Researcher: The target is a DUF695 domain-containing protein from Leptospira, possibly just one domain of it.

Target sequence: MKQLEFADFFTWQQEPIEIGVLSITWEDLEEQRGIIIKTDHDDLDTFKYAIIELENGIIYYLHAYQNYQDKSPNKIVVKLQADNLRPKKALHEFVKLLQYDLSIIEWMNPHFVDRTVWQIKMKNGNDKEFIVSNALDEIHADLLVESSCKKYPEYSYWYEKYTFEN

Starting binder: GIRVVIVRYYSLDDDGDPDEDSADILYIYLTDDGYAEIDGPADVSEEELDVLIDIAYISLELRQ

Computed backbone of the complex, before any changes:
């Protein structure tokens, strides 16, 4: 497990997205899992957070505003980077890798069970295939393929519509 | 700040299809001063990395 700084690990154009809510406390995370909990504020409220990368290579953003926890004191929001295509699996892995029971999952965001994206892919001959980006609209995917093909014509590029089933 | 781009990739089998057991992840860190740092497996070539980094920048420009 690695802990990350907020400014080091999120793209400014891809806000982390809320995938679920856990019934746990910051005290349990800190005392029982050794996670360093940070406190900060913005123009809206004070909040606590932690950003961690687990052994599965997935970066998790744990967050709660004080006003949220005033109403729901044992609930912490889990967010992922926007390009994670399997948020249900990622949330289950978080719970298992931190040795919690799956029953702590209070809510899973239904928008990501049915989320559709445009995956932009690159192929290097018969060697490797890369998923280089995920776009929320086809126009972006088409422009990226066109631009990439013009600049680096030695590779093959395309995009595919992908719908999450979990 | 630093922007992180996650690239998933696969080796291709003899038919040119992705081998699902070869799936791996590359992290591309784009710094404020225009440099990129890579964290991930060493089996991605420097030429492939240069292309992936530039595609990440093109994608950022297109989202504006």
């Amino acid at each position: 497990m690695k802990q990350l700084e907020f400014a080091d690990f999120f793209t400014w154009q891809q806000e982390p997205i809320e995938i679920g809510v856990l019934s746990i406390t910051w005290e349990d995370l800190e005392e029982q899992r050794g996670i360093i909990i940070k406190t900060d504020h913005d123009d809206l409220d004070t909040f606590k957070y932690a950003i961690i990368e687990l052994e599965n290579g997935i970066i998790y953003y744990l967050h709660a505003y004080q006003n949220y926890q005033d109403k729901s004191p044992n609930k912490i929001v889990v967010k992922l980077q926007a390009d994670n295509l399997r948020p249900k699996k990622a949330l289950h892995e978080f719970v298992k890798l931190l040795q919690y029971d799956l029953s702590i999952i209070e809510w899973m965001n239904p928008h990501f069970v049915d989320r559709t994206v445009w995956q932009i892919k690159m192929k290097n001959g018969n060697d490797k295939e890369f998923i280089v980006s995920n776009a929320l609209d086809e126009i972006h995917a088409d422009l990226l393929v066109e631009s990439s093909c013009k600049k680096y014509p030695e590779y093959s590029y395309w995009y595919e519509k992908y719908t999450f089933e979990n | 700040g630093i922007r992180v781009v996650i690239v998933r990739y696969y080796s291709l089998d003899d038919d040119g299809d992705p081998d699902e057991d070869s799936a791996d992840i590359l992290y591309i860190y784009l710094t404020d001063d225009g440099y990129a740092e890579i964290d991930g497996p060493a089996d991605v070539s420097e030429e492939e990395l240069d292309v992936l980094i530039d595609i990440a920048y093109i994608s950022l420009e297109l989202r504006q």

Modeller: All structures and changes in binding here are computed, not measured.

Researcher: Would L12T+Y29I+E48F make the binder better?

Modeller: Probably not; it looks far worse, with no reliable placement on the target. In the starting design, our current lead, first-strand Leu12 rests against target Lys123, Asn126, Asp127 and Lys128, and helical Glu48 bonds to target Asn124 and Lys128. Threonine offers less nonpolar surface, and phenylalanine cannot make those bonds. Second-strand Tyr29 only grazes the target, but the blame cannot be apportioned.

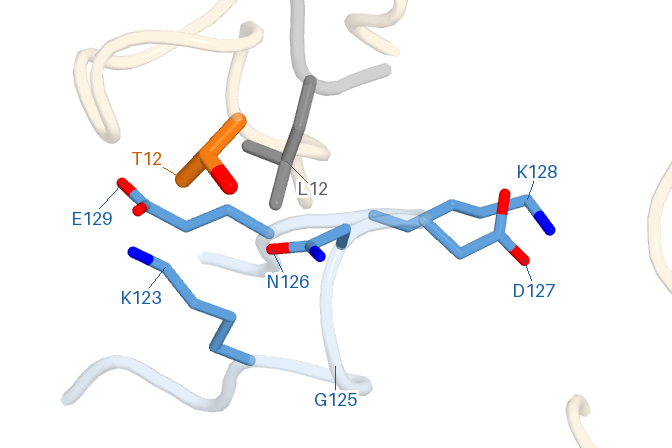
L12T laid onto the earlier pose near target Lys123 and Asn126 to Lys128, with the old side chain gray, the new orange and target residues blue. Here and below, any dashes link polar atoms that lie close in one sampled model; the discussion ignores those that don't recur across predictions.

Researcher: True or false: V7I would favor binding.

Modeller: False; predicted binding is about unchanged. First-strand Val7 touches target Phe130, and the larger isoleucine also reaches Val132. Binder Asp54 loses its packing against target Lys151, perhaps offsetting that. Valine stays.

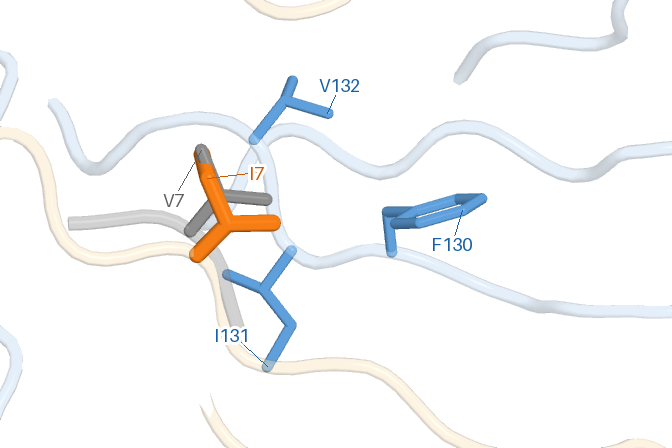
V7I beside target Phe130, Ile131 and Val132.

Researcher: Does I2H+Y10H+G16H give a better or a worse binder?

Modeller: A worse one, by prediction, so it is dropped. In the first strand, position 2 remains marginal and His10 keeps the backbone bond to target Glu129. Loop Gly16 had a backbone hydrogen bond to target Lys123, which histidine loses. The loop may need glycine's flexibility, though this mutant doesn't isolate that.

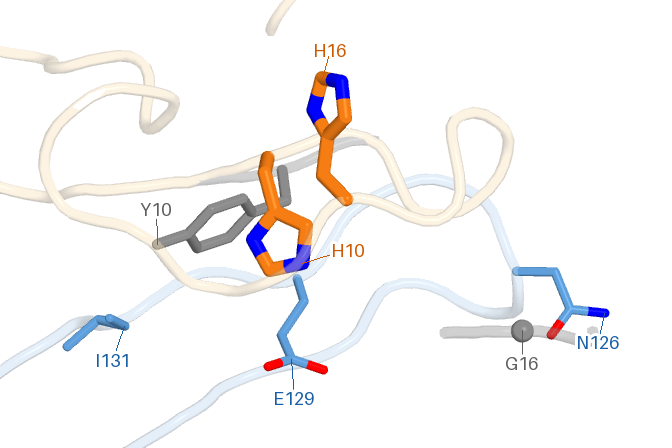
Y10H and G16H with target Asn126, Glu129 and Ile131.

Researcher: Say whether Y9I+L52Y+I55T raises binding.

Modeller: It doesn't; predicted binding falls sharply, and the docking becomes uncertain. First-strand Tyr9 lies against target Lys128 and Phe130. From the helix, Leu52 meets target Met122 and Phe130, and Ile55 meets Val132, Leu144 and Ser148. Removing one ring, inserting another and adding hydroxyls could each upset this largely hydrophobic patch.

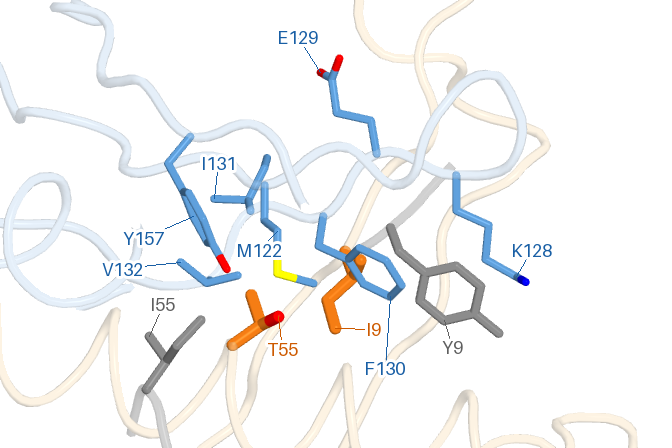
I55T and Y9I laid onto the earlier pose near target Met122, Lys128, Phe130 and Val132.

Researcher: Can the R3M mutant out-bind the current lead?

Modeller: No, they tie in the predictions. First-strand Arg3 touches target Thr11, while methionine finds no consistent partner. That contact seems dispensable, and the lead is unchanged.

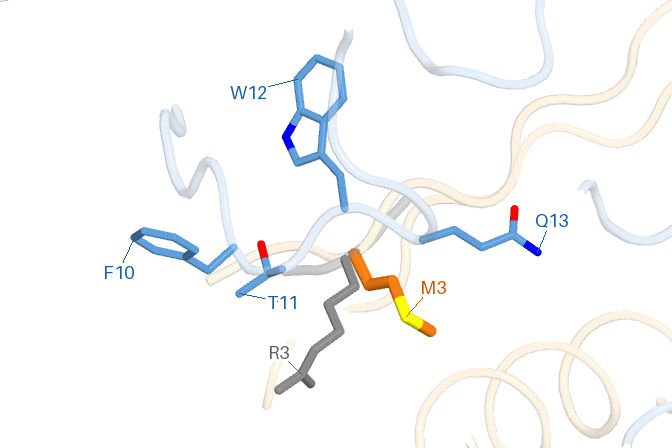
R3M near target Phe10 to Gln13.

Researcher: Does D43Q+V51M+I55M favor binding or disfavor it?

Modeller: It is predicted to disfavor it strongly, leaving no trustworthy complex. Loop Asp43 bonds through its backbone to target Lys128. Helical Val51 sits among target Met122, Tyr152 and Tyr155, a turn from binder Ile55. Longer methionines might crowd this surface, but their effect is not separated from the glutamine's.

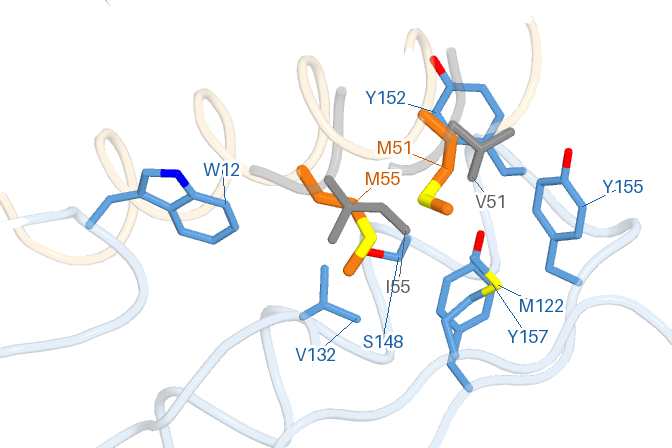
I55M and V51M near target Met122, Val132, Tyr152 and Tyr155.

Researcher: Would D43G improve the binder?

Modeller: Probably not; it looks unchanged. Glycine keeps the loop's hydrogen bond to target Lys128, which uses the backbone and so needs no side chain. Aspartate stays.

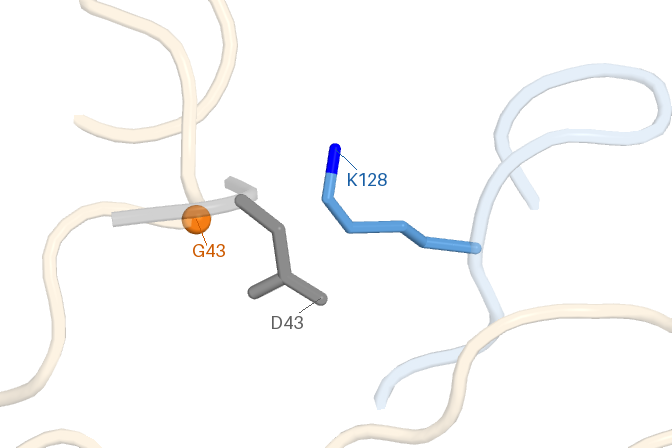
D43G beside target Lys128.

Researcher: True or false: R8L would favor binding.

Modeller: False; binding is expected to be unaffected. Either residue pairs the first strand's backbone with target Ile131. Binder Ile2 gains contacts with target Phe9 to Thr11, without evident benefit, so arginine stays.

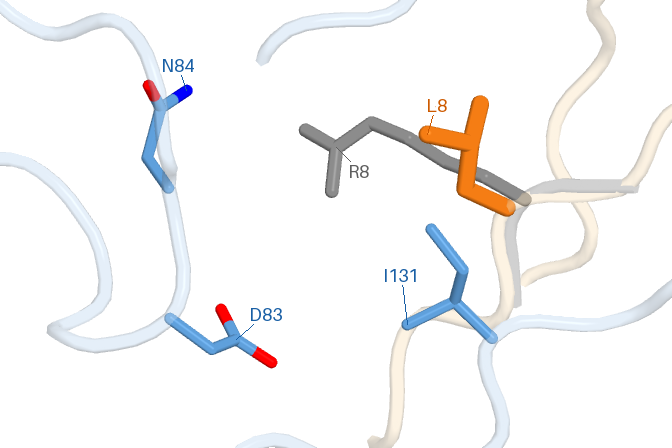
R8L with target Ile131, Asp83 and Asn84.

Researcher: Is the binder better or worse with R3H+Y10F+I58L?

Modeller: Neither; it is predicted to stay comparable, in a shifted pose. His3 moves to target Gln99, and Phe10 keeps the backbone bond to Glu129 while touching Ile131. In the helix, Leu58 only brushes target Leu144, where isoleucine sat firmly, and binder Ser59 and Arg63 lose contacts with target His140. Gains and losses may cancel; nothing is kept.

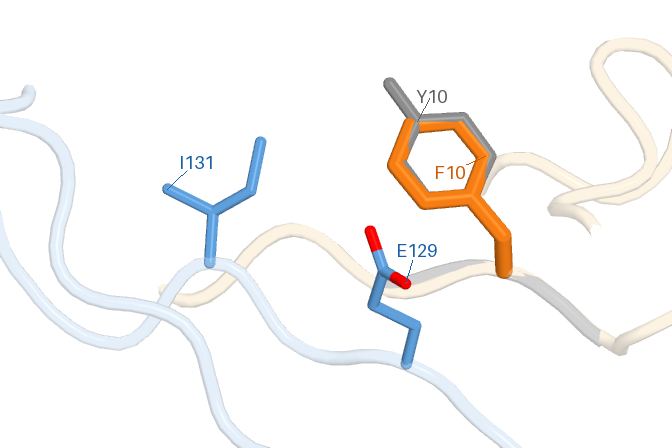
Y10F beside target Glu129 and Ile131, with the old binder laid onto the new pose.

Researcher: Does L52A raise binding?

Modeller: It doesn't; it lowers predicted binding severely, and no dependable pose remains. As a lone mutation, it is informative. Alanine is presumably too short to fill the space between the binder's helix and target Met122 and Phe130, so leucine's hydrophobic bulk seems central.

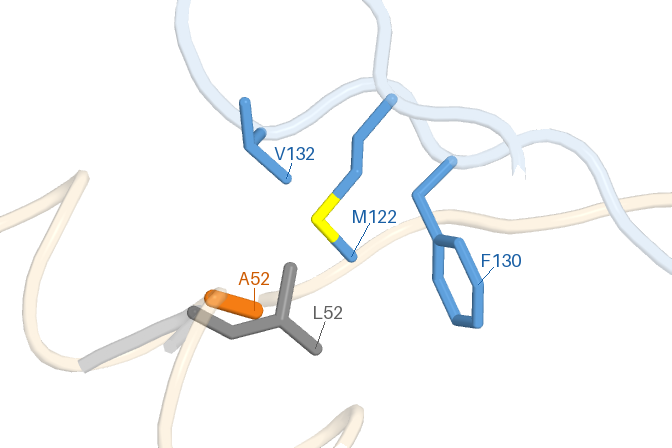
L52A near target Met122, Phe130 and Val132.

Researcher: Can V7L+Y27L+S59Q out-bind the current lead?

Modeller: No, it is predicted to fall far short, without a credible docking. Val7 touched target Phe130, second-strand Tyr27 met target Glu53 and Ile59, and helical Ser59 hydrogen-bonded to target His140. Leucine suits a strand less than valine and lacks tyrosine's hydroxyl, while glutamine is much longer than serine. Any could contribute.

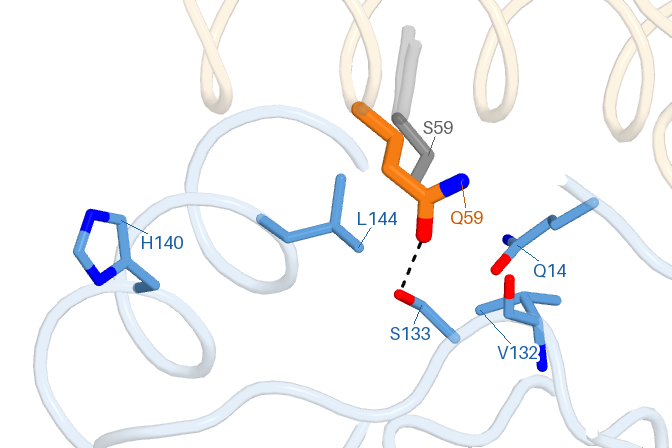
S59Q near target Ser133, His140 and Leu144.

Researcher: Does S59D favor binding or disfavor it?

Modeller: It favors it in the predictions, and becomes the current lead. Aspartate keeps serine's hydrogen bond to target His140 and its contact with Leu144, and adds a bond to Ser133. Binder Leu62 also settles against His140. A short carboxylate that bridges the polar partners plausibly secures this end of the helix.

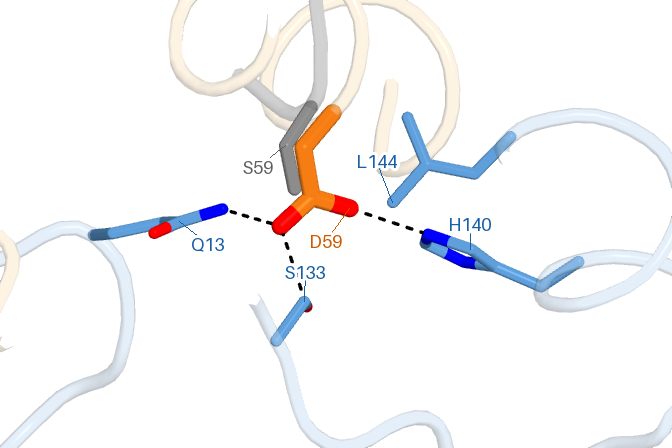
S59D with target Ser133, His140 and Leu144.

Researcher: Would Y9F+L12F+D59E improve on that?

Modeller: Probably not; it looks much worse. Glu59 still bonds to target Ser133 and His140, but the binder's first strand loosens. Phe9 loses target Lys128, Phe12 gives up leucine's contacts, including the backbone bond to Asp127, and the backbone bonds from binder Tyr10 and Gly16 disappear. That points toward the strand mutations, without clearing glutamate.

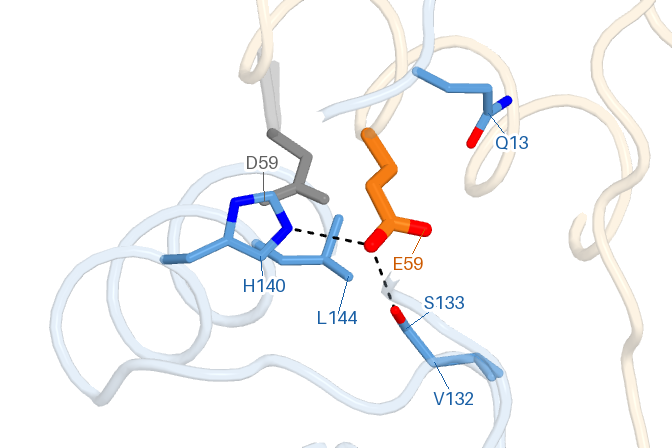
D59E with target Ser133, His140 and Leu144.

Researcher: True or false: V4L+L52I+L62Q would favor binding.

Modeller: False; predicted binding holds level, so the lead stands. First-strand position 4 trades target Trp12 for a faint touch on Thr11. Ile52 retains Met122 and Phe130, consistent with a need for leucine-sized bulk. Near the helix end, Gln62 keeps target Leu143 and exchanges His140 and Leu144 for a hydrogen bond to Ser147.

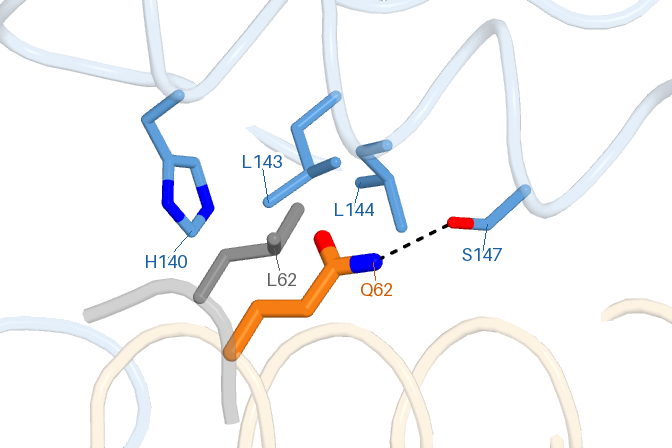
L62Q among target His140, Leu143, Leu144 and Ser147.

Researcher: Does I55L make a better or a worse binder?

Modeller: Neither, according to the predictions. Leucine keeps target Val132 and Ser148 and swaps Leu144 for Tyr152. The same volume, differently branched, seems to serve equally well. Isoleucine stays.

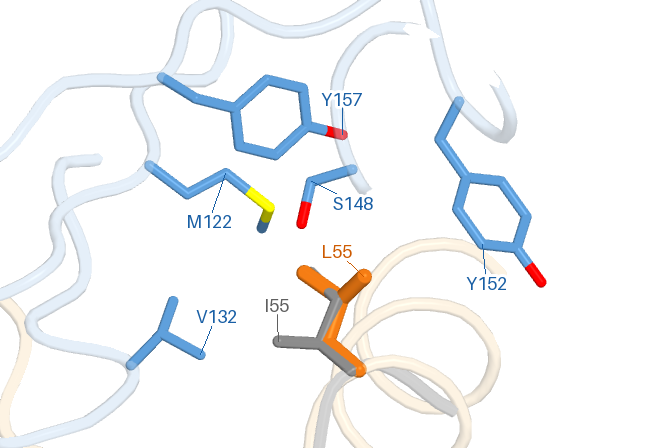
I55L near target Val132, Ser148 and Tyr152, with the old binder laid onto the new pose.

Researcher: Say whether D43R+L52Y+I55L raises binding.

Modeller: It doesn't; predicted binding drops steeply and the placement is unreliable. I55L was tolerated alone, so suspicion falls on the others. Arg43 brings positive charge near target Lys128, and Tyr52 may be too large beside Met122 and Phe130. Both mutants carrying L52Y fare badly, though neither isolates it.

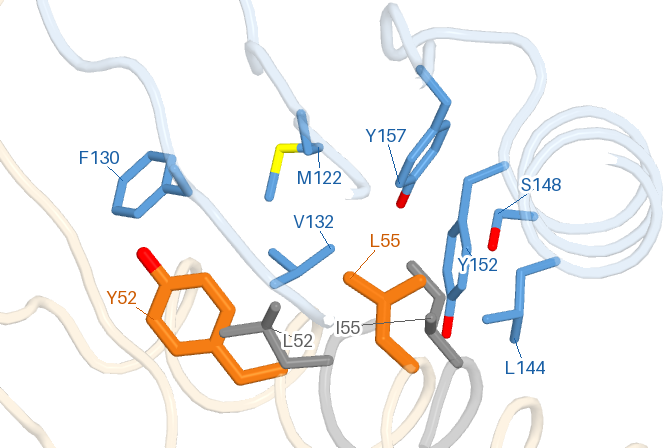
I55L and L52Y near target Met122, Phe130, Val132 and Tyr152.

Researcher: Can Y10N out-bind the current lead?

Modeller: No, it is a predicted tie, and is not kept. Asparagine preserves the backbone bond to target Glu129, suggesting that strand pairing matters more here than the ring.

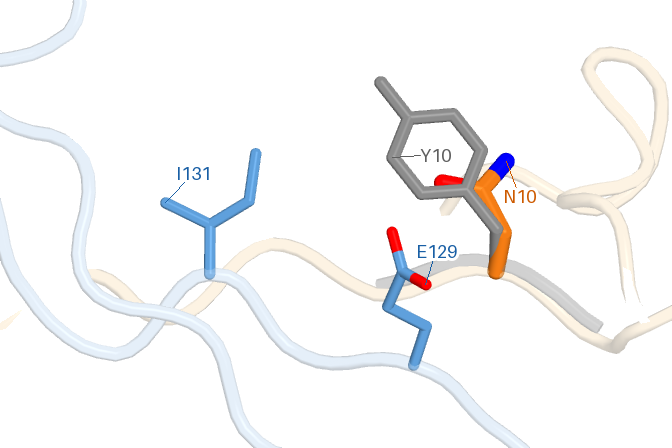
Y10N beside target Glu129 and Ile131.

Researcher: Does V4T+Y10F+E48D favor binding or disfavor it?

Modeller: It is predicted to favor it, and becomes the current lead. The pose shifts: Thr4 has no steady contact, and Phe10 keeps its backbone bond. The shorter Asp48 loses the salt bridge to target Lys128, keeps the hydrogen bond to Asn124 and adds one to Tyr155, though it remains near the like-charged Asp127. Binder Val44 now touches Lys128. The new bond may help, but no single mutation can take the credit.

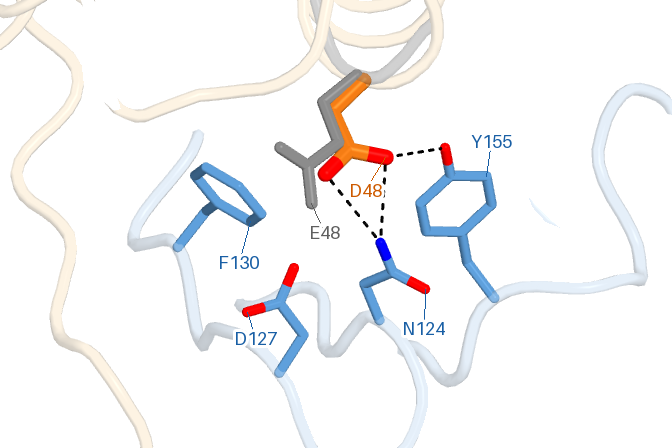
E48D among target Asn124, Asp127, Phe130 and Tyr155, with the old binder laid onto the new pose.

Researcher: Which design is best overall?

Modeller: That one, V4T+Y10F+E48D+S59D. It is predicted to bind far better than the start, with a confidently modelled interface.

Final binder: GIRTVIVRYFSLDDDGDPDEDSADILYIYLTDDGYAEIDGPADVSEEDLDVLIDIAYIDLELRQ

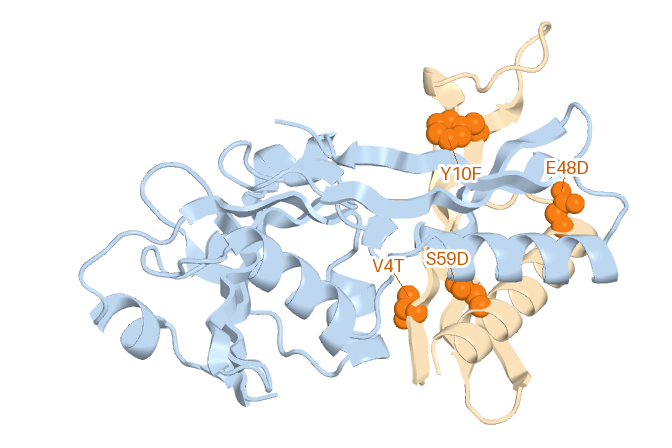
The final complex, with the target pale blue, the binder pale orange and the side chains that differ from the start as orange spheres.

Researcher: What does this target want from a binder?

Modeller: The predictions favor a strand and a helix working together. Binder positions 8, 10 and 12 pair backbones with target Ile131, Glu129 and Asp127. The side chains at 8 and 10 have some freedom, whereas Tyr9, Leu12 and loop Gly16 look worth keeping, on evidence from combined mutations.

The helix needs medium-sized aliphatic residues against target Met122, Phe130 and Val132: leucine or isoleucine at 52 and 55, with Val51 alongside. Short acids suit the polar flanks, most clearly Asp59 at target Ser133 and His140, and possibly Asp48 at Asn124 and Tyr155. Binder Asp54 pairs with target Lys151, and binder Arg63 bonds to target Ser133 and Asn134.

Above all, the predictions argue against shrinking position 52 to alanine. More tentatively, they discourage aromatic rings at 12, 48 or 52, methionine at 51 or 55, threonine at 55, and positive charge near target Lys128.